User: The target is NAD(P)H-dependent oxidoreductase subunit E from Eubacteriales Family XIII. Incertae Sedis, possibly just one domain: MDLKSENMKTINDILYQHAPEQRHSLAILQEVQKEFGYISPNNLLAISTYLKVPVSEIFSIATFYKALSLEKKGRFIIKVCDGTACHIRGSVNVLEEIKRALQIKENETTPDGLFSIEVVNCVGSCAMAPVLICNDEYYGNVKTGQAEKMIQSVRKEADANA

The starting binder is a nanobody: EVQLLESGGGEVQPGGSLRLSCAASGFTLSTYRMSWYRQAPGKQREWVSVIFSSGYTMYAESVKGRFTISRDNAKNTLYLQMSSLRAEDTAVYYCARRELSERGGLYVSWGQGTLVTVKP

Predicted complex (target, then binder):
Amino acid sequence: MDLKSENMKTINDILYQHAPEQRHSLAILQEVQKEFGYISPNNLLAISTYLKVPVSEIFSIATFYKALSLEKKGRFIIKVCDGTACHIRGSVNVLEEIKRALQIKENETTPDGLFSIEVVNCVGSCAMAPVLICNDEYYGNVKTGQAEKMIQSVRKEADANA
Amino acid sequence: EVQLLESGGGEVQPGGSLRLSCAASGFTLSTYRMSWYRQAPGKQREWVSVIFSSGYTMYAESVKGRFTISRDNAKNTLYLQMSSLRAEDTAVYYCARRELSERGGLYVSWGQGTLVTVKP
């Protein structure tokens, strides 16, 4: 089942489901990650205040676990494979096209919050190189200009659903 | 409630053609990125084709030139026209809507699938 509306949970809705004890730090962080997509500075502070745990300690937990992110990701996450086969077949050219079209670097998010760029290694689809991934959908054998057209199309989709 | 209903599958001889349909309800199909996937017995589900809201299309290399994705916005229906079918095209074909959310757009709506069998 696919839900169109997003959950309107607040940080307090998550916090108050747990006793204010340090041992619940990870569980709370996991729920915040699931609900908000990342651990914002405001939510990090709210967790710290509620649990009476220094913010630096909550921050350390968030950076230790790969499933937790302190950075807001764009609504469209553009991944480019940089494995050896993809690199040989021109993944660098695809990455440069995307960076030019979005005017950001790897691991950055566009100012409007729509796009993020990530470079990933070996996705198991080397025969399809160059591989472009947009929100977990794989597009193989990407030709010059296709990445830019995909980005333009995805931006139009976001505008229509804004 | 979002629903995707695939149809049009069946048995076909090599070199034959089929047109798959995916009737969408509960949302406006033309405002979403829509894709076809397939899953052969014992294999992972693989991407076949996508049509973006803009109308731009992309295809997996294995089907390029043989399959055409399209849509009819008035009927809220996605299509996959398959031609020059081969035994390796035998699979259950799925229509998929890519969801967009502020949390990274990870949600996907799937149809129930329609079986395409290409006889050897």

Where do they meet?

Expert: All structures and binding effects here are computed predictions, not laboratory measurements. Numbering runs sequentially along each chain, without an antibody scheme.

The nanobody's Ser35, Tyr37 and Arg98 gather around target Glu137, on a strand, while its Trp47, Val50 and Met58 lie against target Tyr139. CDR2 and part of CDR1 follow the target's helical stretch from Gln146 to Asn161, and Leu100 in CDR3 reaches target Phe76.

User: In the first round, how does the binder mutation R98H look for binding?

Expert: Poor; predicted binding deteriorates. Arg98 in CDR3 forms a salt bridge with target Glu137 and hydrogen-bonds to the backbone of Asp136. The variant has no reliable pose, but a shorter, mostly neutral histidine probably serves this acidic patch less well. The start remains the running best.

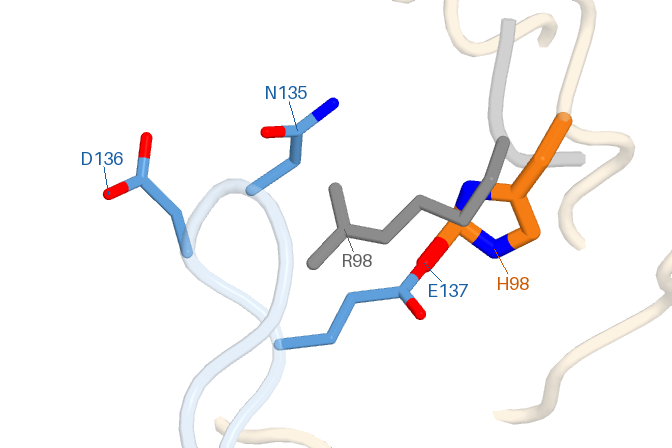
R98H near target Asp136 and Glu137, with the old side chain gray, the new one orange and target residues blue. Only one of the repeated predictions is pictured each time, with dashes for its possible hydrogen bonds; some don't hold up in repeat predictions, and the text doesn't count them.

User: Is the F52Y variant predicted to bind more strongly?

Expert: Yes, it appears to, and it becomes the running best. Phe52 in CDR2 rests against target Tyr139, Met150, Ser153 and Val154. Tyrosine keeps the helix contacts and hydrogen-bonds to Tyr139, which may explain the gain. The pose also shifts: binder Arg33 loses its bond to target Tyr139 and meets Phe76, while binder Tyr37 moves its hydrogen bond from target Glu137 to Asp136.

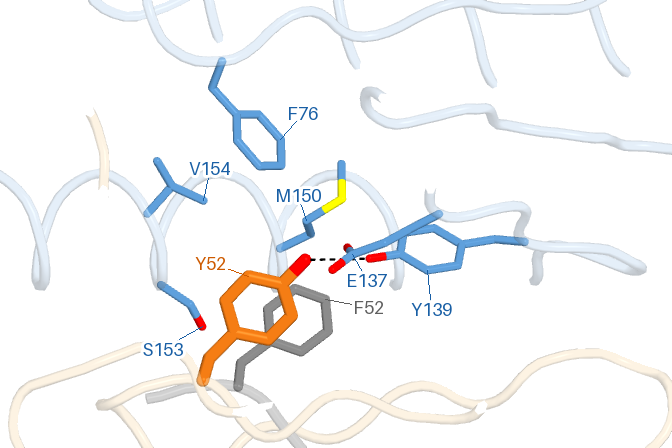
F52Y among target Tyr139, Met150, Ser153 and Val154.

User: Would leaving S54D off the panel mean missing a better binder?

Expert: No, predicted binding declines sharply. Ser54 in CDR2 hydrogen-bonds to target Ser153. With aspartate, the nanobody cannot be placed with confidence. The nearby target lysines might seem to welcome an acid, so the contacts leave this loss unexplained.

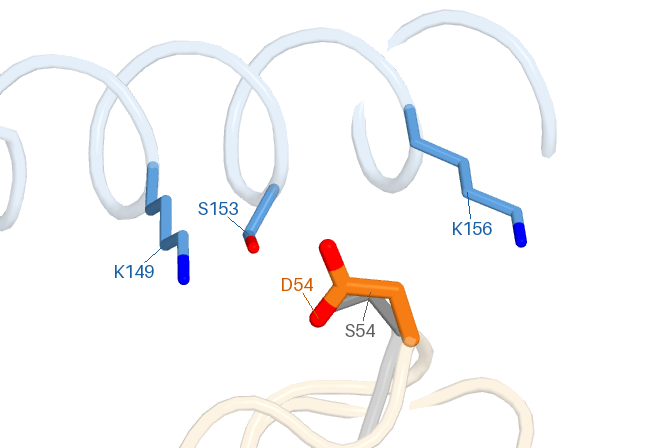
S54D overlaid on the earlier pose, beside target Lys149, Ser153 and Lys156.

User: Is S54F predicted to strengthen or weaken binding?

Expert: To weaken it greatly. Phenylalanine lacks serine's hydroxyl for bonding to target Ser153, and its ring may crowd the helix, though there is no dependable pose to confirm that. Serine stays.

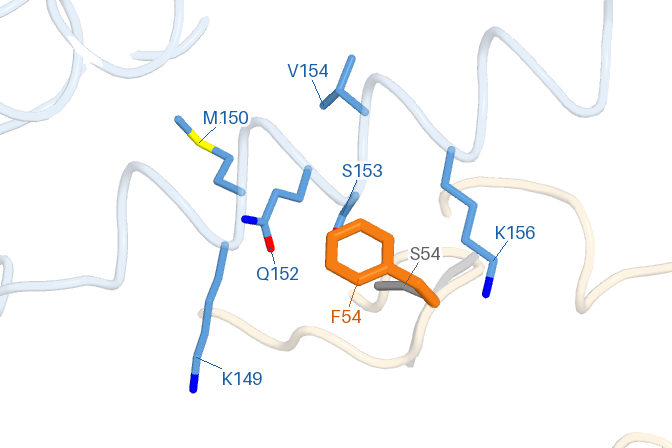
S54F overlaid on the earlier pose, near target Lys149, Ser153 and Lys156.

User: Good or bad for binding: R97N?

Expert: Bad, by prediction. Neither residue makes a lasting target contact from this CDR3 position. However, binder Arg103 loses its hydrogen bond to the backbone of target Lys9 and its contact with Phe36, suggesting that Arg97 helps arrange the loop.

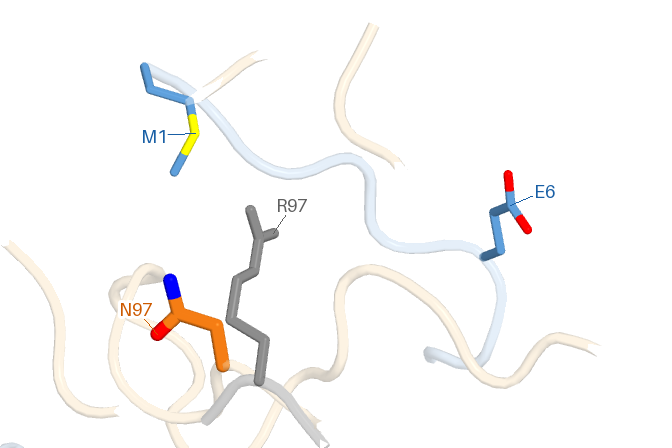
R97N with target Met1 and Glu6.

User: How does E102A look for binding?

Expert: Very poor; modelled binding falls steeply. Glu102 in CDR3 has a backbone hydrogen bond with target Lys72, and the variant's placement is uncertain. Alanine could in principle keep a backbone bond, so the missing negative charge, near target Lys72 and Arg75, is a plausible cause.

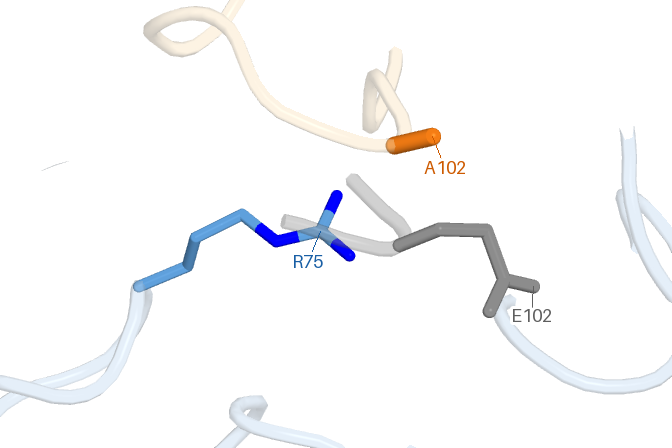
E102A beside target Arg75.

User: Is the V108P variant predicted to bind more strongly?

Expert: Yes, it appears stronger, so V108P joins F52Y in the running best. Val108 in CDR3 only grazes target Ser5, and proline has no persistent contact. The pose shifts, with binder Leu100 gaining target Leu114 and binder Arg103 losing its bond to target Lys9. Proline restricts the backbone, so it may help indirectly by shaping the loop.

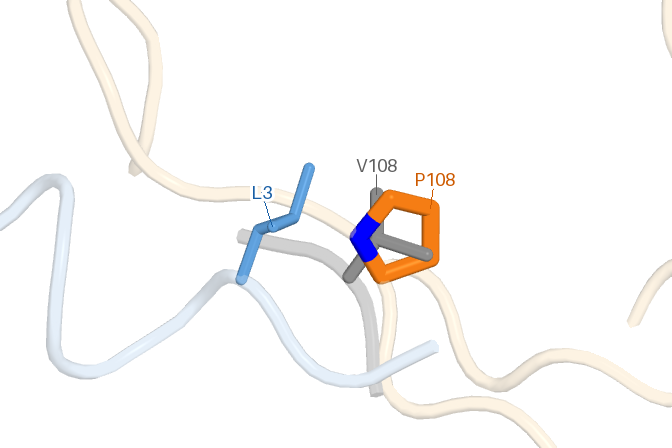
V108P with target Leu3.

User: If I skip V50Y/Y107T, do I miss a better binder?

Expert: No, binding is expected to be far weaker. Val50 in CDR2 sits against target Tyr139, and Tyr107 in CDR3 against target Asn7. No trustworthy pose emerges for the pair. Crowding at the first position or lost packing at the second could be responsible, and this round cannot separate them.

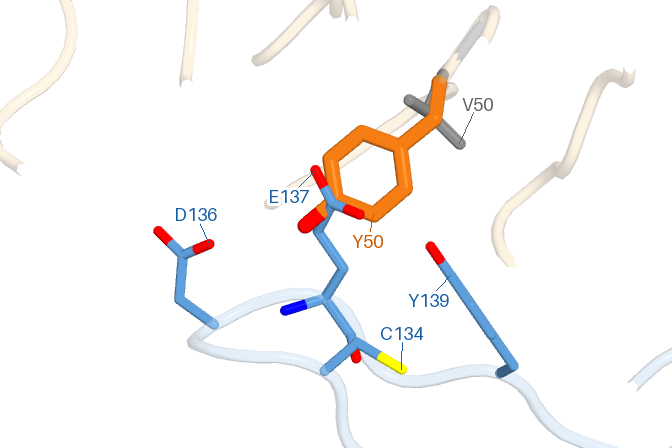
V50Y overlaid on the earlier pose, near target Glu137 and Tyr139.

User: Is R103N predicted to strengthen or weaken binding?

Expert: Neither; predicted binding stays about the same. Arg103 in CDR3 only brushes target Glu35, Gly37 and Lys72. Asparagine lies against Gly37 and hydrogen-bonds to the backbones of target Phe36 and Lys73, while binder Thr31 gains a bond to target Asn161. These contacts bring no clear advantage, so Arg103 stays.

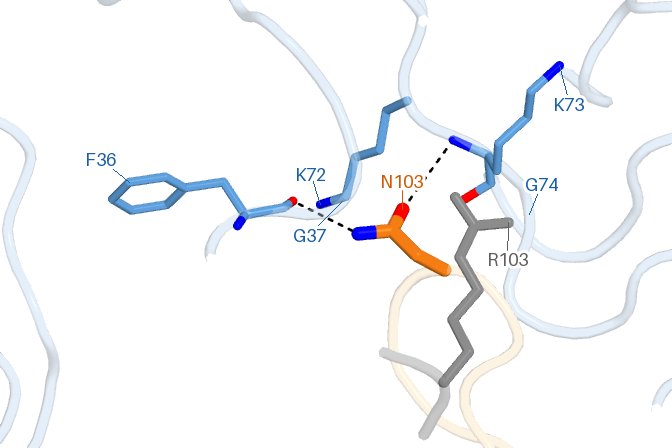
R103N near target Phe36, Gly37 and Lys73, with the old binder overlaid on the new pose.

User: Good or bad for binding: Y107I?

Expert: Very bad, according to the prediction. Tyrosine offers target Asn7 a flat ring with a polar tip, which branched, nonpolar isoleucine probably cannot imitate. The variant has no convincing pose, so that remains an inference.

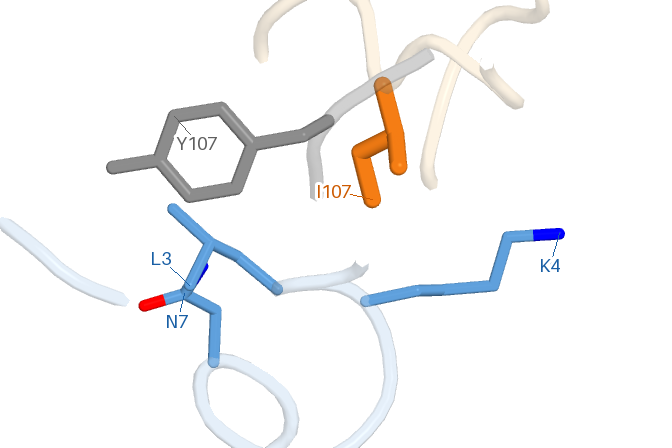
Y107I overlaid on the earlier pose, near target Leu3, Lys4 and Asn7.

User: How does L100I/S101L look for binding?

Expert: Poor; computed binding deteriorates. Binder Leu100 nestles among target Arg75, Phe76, Leu114, Val154, Glu157 and Ala158, whereas isoleucine keeps only Phe76, Glu157 and Ala158. Binder position 101 goes from skimming Arg75 to a backbone hydrogen bond with it, and binder Arg33 gains one with Glu157. The lost packing may outweigh these additions.

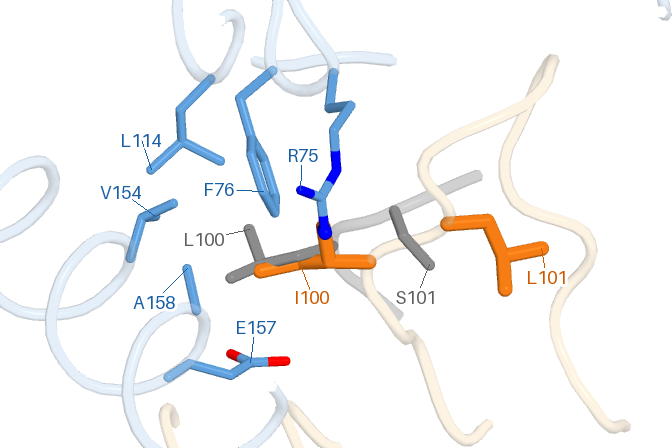
L100I/S101L among target Arg75, Phe76, Leu114 and Glu157.

User: Is the G105H variant predicted to bind more strongly?

Expert: No, it appears to bind much more weakly. Gly105 has no stable target contact, and the variant cannot be positioned reliably, so contacts offer no explanation. CDR3 may need glycine's small size or backbone freedom here.

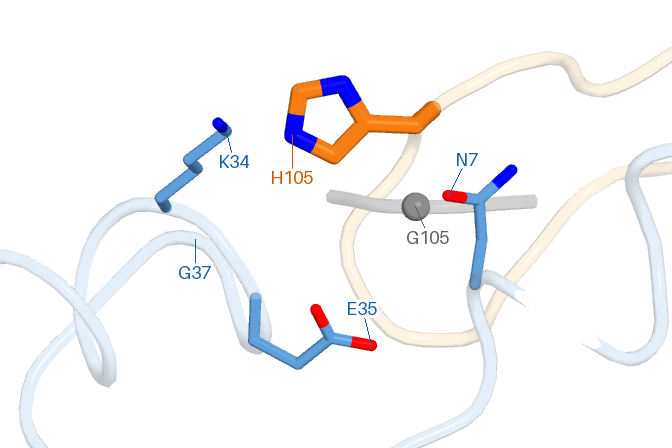
G105H overlaid on the earlier pose, near target Asn7, Lys34 and Glu35.

User: Would dropping V50H/G105T mean missing a better binder?

Expert: No, predicted binding declines heavily. Histidine puts a larger, polar ring where valine meets target Tyr139, and threonine adds a branched side chain at the CDR3 glycine. Either could do harm, and the variant's pose is too uncertain to say which.

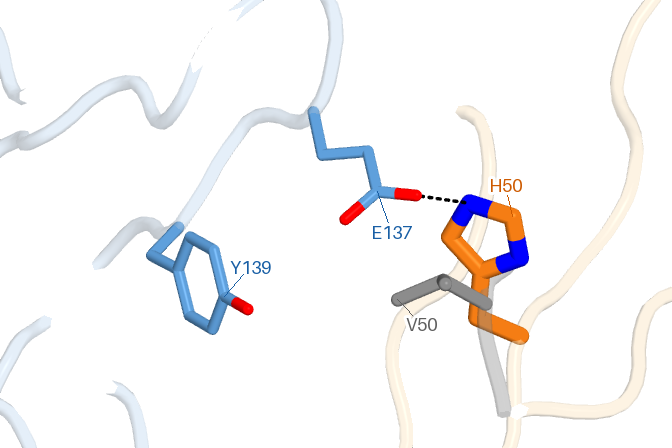
V50H beside target Glu137 and Tyr139.

User: Is T31Q/S53Y predicted to strengthen or weaken binding?

Expert: To weaken it severely. Thr31 in CDR1 has a backbone hydrogen bond with target Asn161, and Ser53 in CDR2 touches target Glu157. Both replacements are larger and may not fit along the helix, but no credible pose results and neither mutation is isolated.

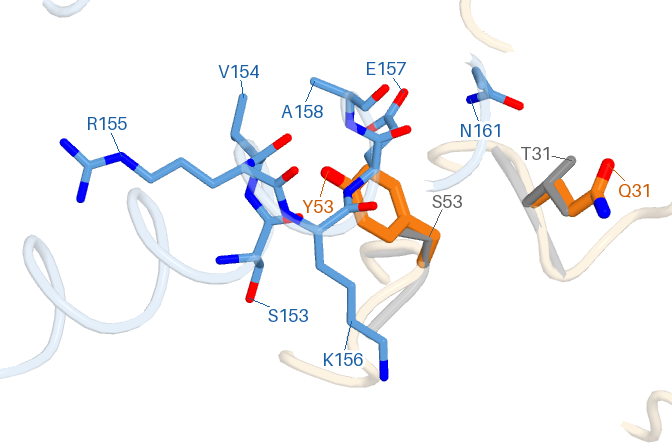
T31Q/S53Y overlaid on the earlier pose, along target Ser153, Glu157 and Asn161.

User: Good or bad for binding: G105A?

Expert: Very bad in the model. The glycine has no regular target contact to lose, yet adding just a methyl group leaves the pose unresolved. Together with G105H, this suggests a loop shape or tight space that suits glycine.

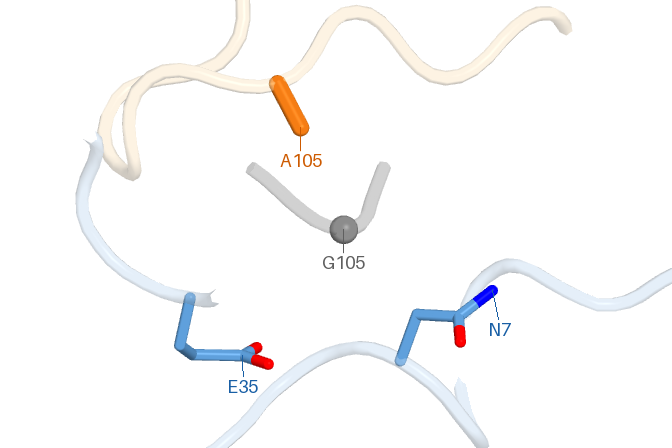
G105A overlaid on the earlier pose, with target Asn7 and Glu35.

User: How does L100I alone look for binding?

Expert: Very poor; predicted binding drops a long way. Isoleucine keeps target Arg75 and Phe76 but loses Leu114, Val154, Glu157 and Ala158. Binder Ser35 also loses its bond to target Glu137, though binder Arg33 gains a backbone bond with Glu157. Branching closer to the backbone seems to fit this pocket badly. The milder loss with L100I/S101L suggests that Leu101 partly compensates.

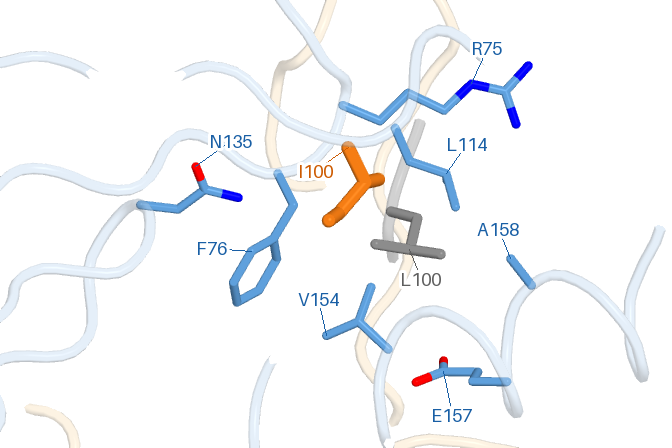
L100I among target Arg75, Phe76, Leu114 and Val154.

User: Is the S54T/E99D variant predicted to bind more strongly?

Expert: Yes, it appears to, and both mutations enter the running best. Thr54 keeps serine's hydrogen bond to target Ser153 and its packing against Ser153 and Lys156. In CDR3, Glu99 lightly touches target Lys4, whereas Asp99 grazes target Glu157. Elsewhere, binder Thr31 and Tyr32 gain contacts with target Asn161, and binder Tyr56 gains a hydrogen bond to target Gln146. Better seating along the helix may be the reason, but neither mutation can take the credit alone.

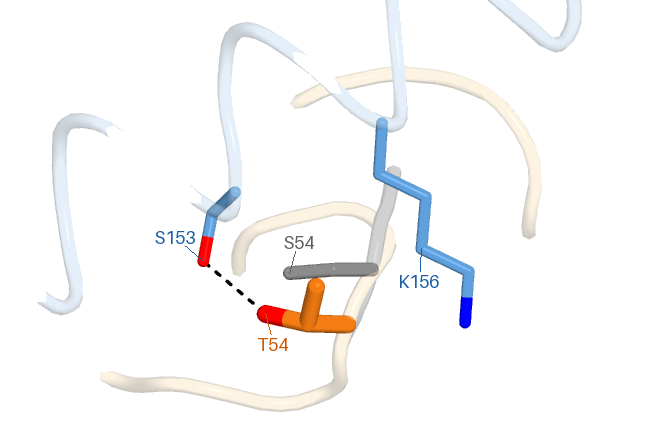
S54T beside target Ser153 and Lys156.

User: Would leaving out T54D mean missing a better binder?

Expert: No, it is predicted to bind about the same, so Thr54 stays. Aspartate keeps the bond to target Ser153 and adds salt bridges to Lys149 and Lys156. Perhaps offsetting that, binder Thr31 loses a hydrogen bond to target Asn161, and binder Tyr56 lets go of target Gln146. Aspartate here is very costly in the earlier design lacking V108P and E99D, so its effect seems to depend on the rest of the binder.

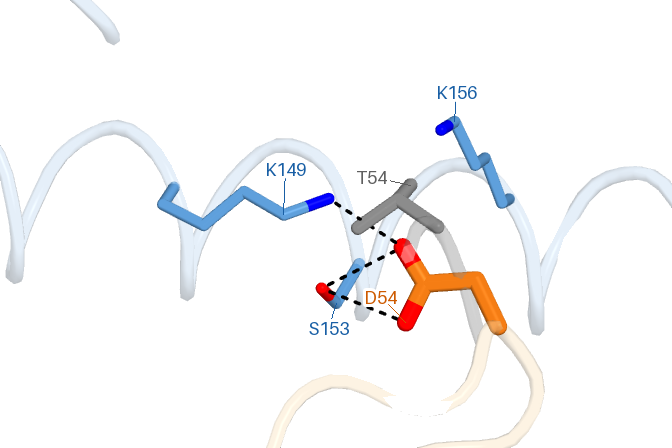
T54D beside target Lys149, Ser153 and Lys156.

User: Which design ranks highest overall?

Expert: The F52Y/S54T/E99D/V108P variant, whose predicted binding is far better than the start's, with moderate confidence in the modelled interface: EVQLLESGGGEVQPGGSLRLSCAASGFTLSTYRMSWYRQAPGKQREWVSVIYSTGYTMYAESVKGRFTISRDNAKNTLYLQMSSLRAEDTAVYYCARRDLSERGGLYPSWGQGTLVTVKP

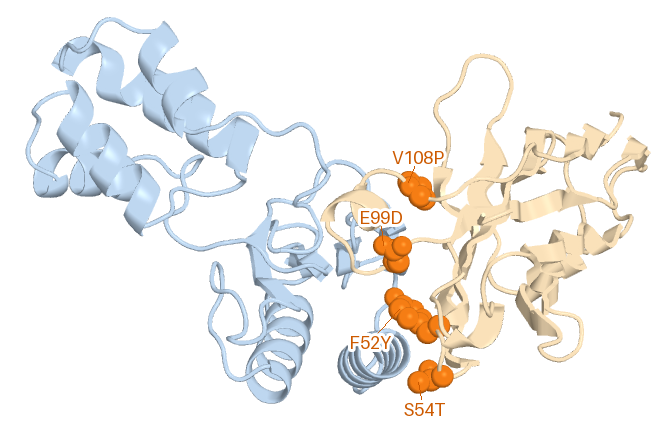
The final complex, with the target pale blue, the binder pale orange and side chains that differ from the start as orange spheres.

User: What does this target want from a binder?

Expert: The predictions favor close packing edged with polar contacts. At binder position 52, they prefer tyrosine, which lies on the target helix and bonds to Tyr139. At 100, they prefer leucine, reaching target Phe76, Leu114 and Val154. Binder Trp47, Val50 and Met58 also cover Tyr139, and Tyr56 lines the helix, though none is varied alone.

Position 54 suits a small hydrogen-bonding partner for target Ser153, such as threonine, with aspartate tolerated only in the later background. Complementary charges are favored in CDR3: in the best design, Arg98 pairs with target Asp136 and Glu102 with target Arg75. That loop also does best with Arg97, Gly105, Tyr107 and Pro108, probably in part for their effect on its shape.

The predictions argue against a bulky ring at 54, isoleucine at 100 or 107, replacing Gly105, and removing the charges at 98 or 102. Larger residues at 31, 50 and 53 are suspect, but only from paired mutations. Extra hydrogen bonds or salt bridges do not by themselves ensure stronger predicted binding.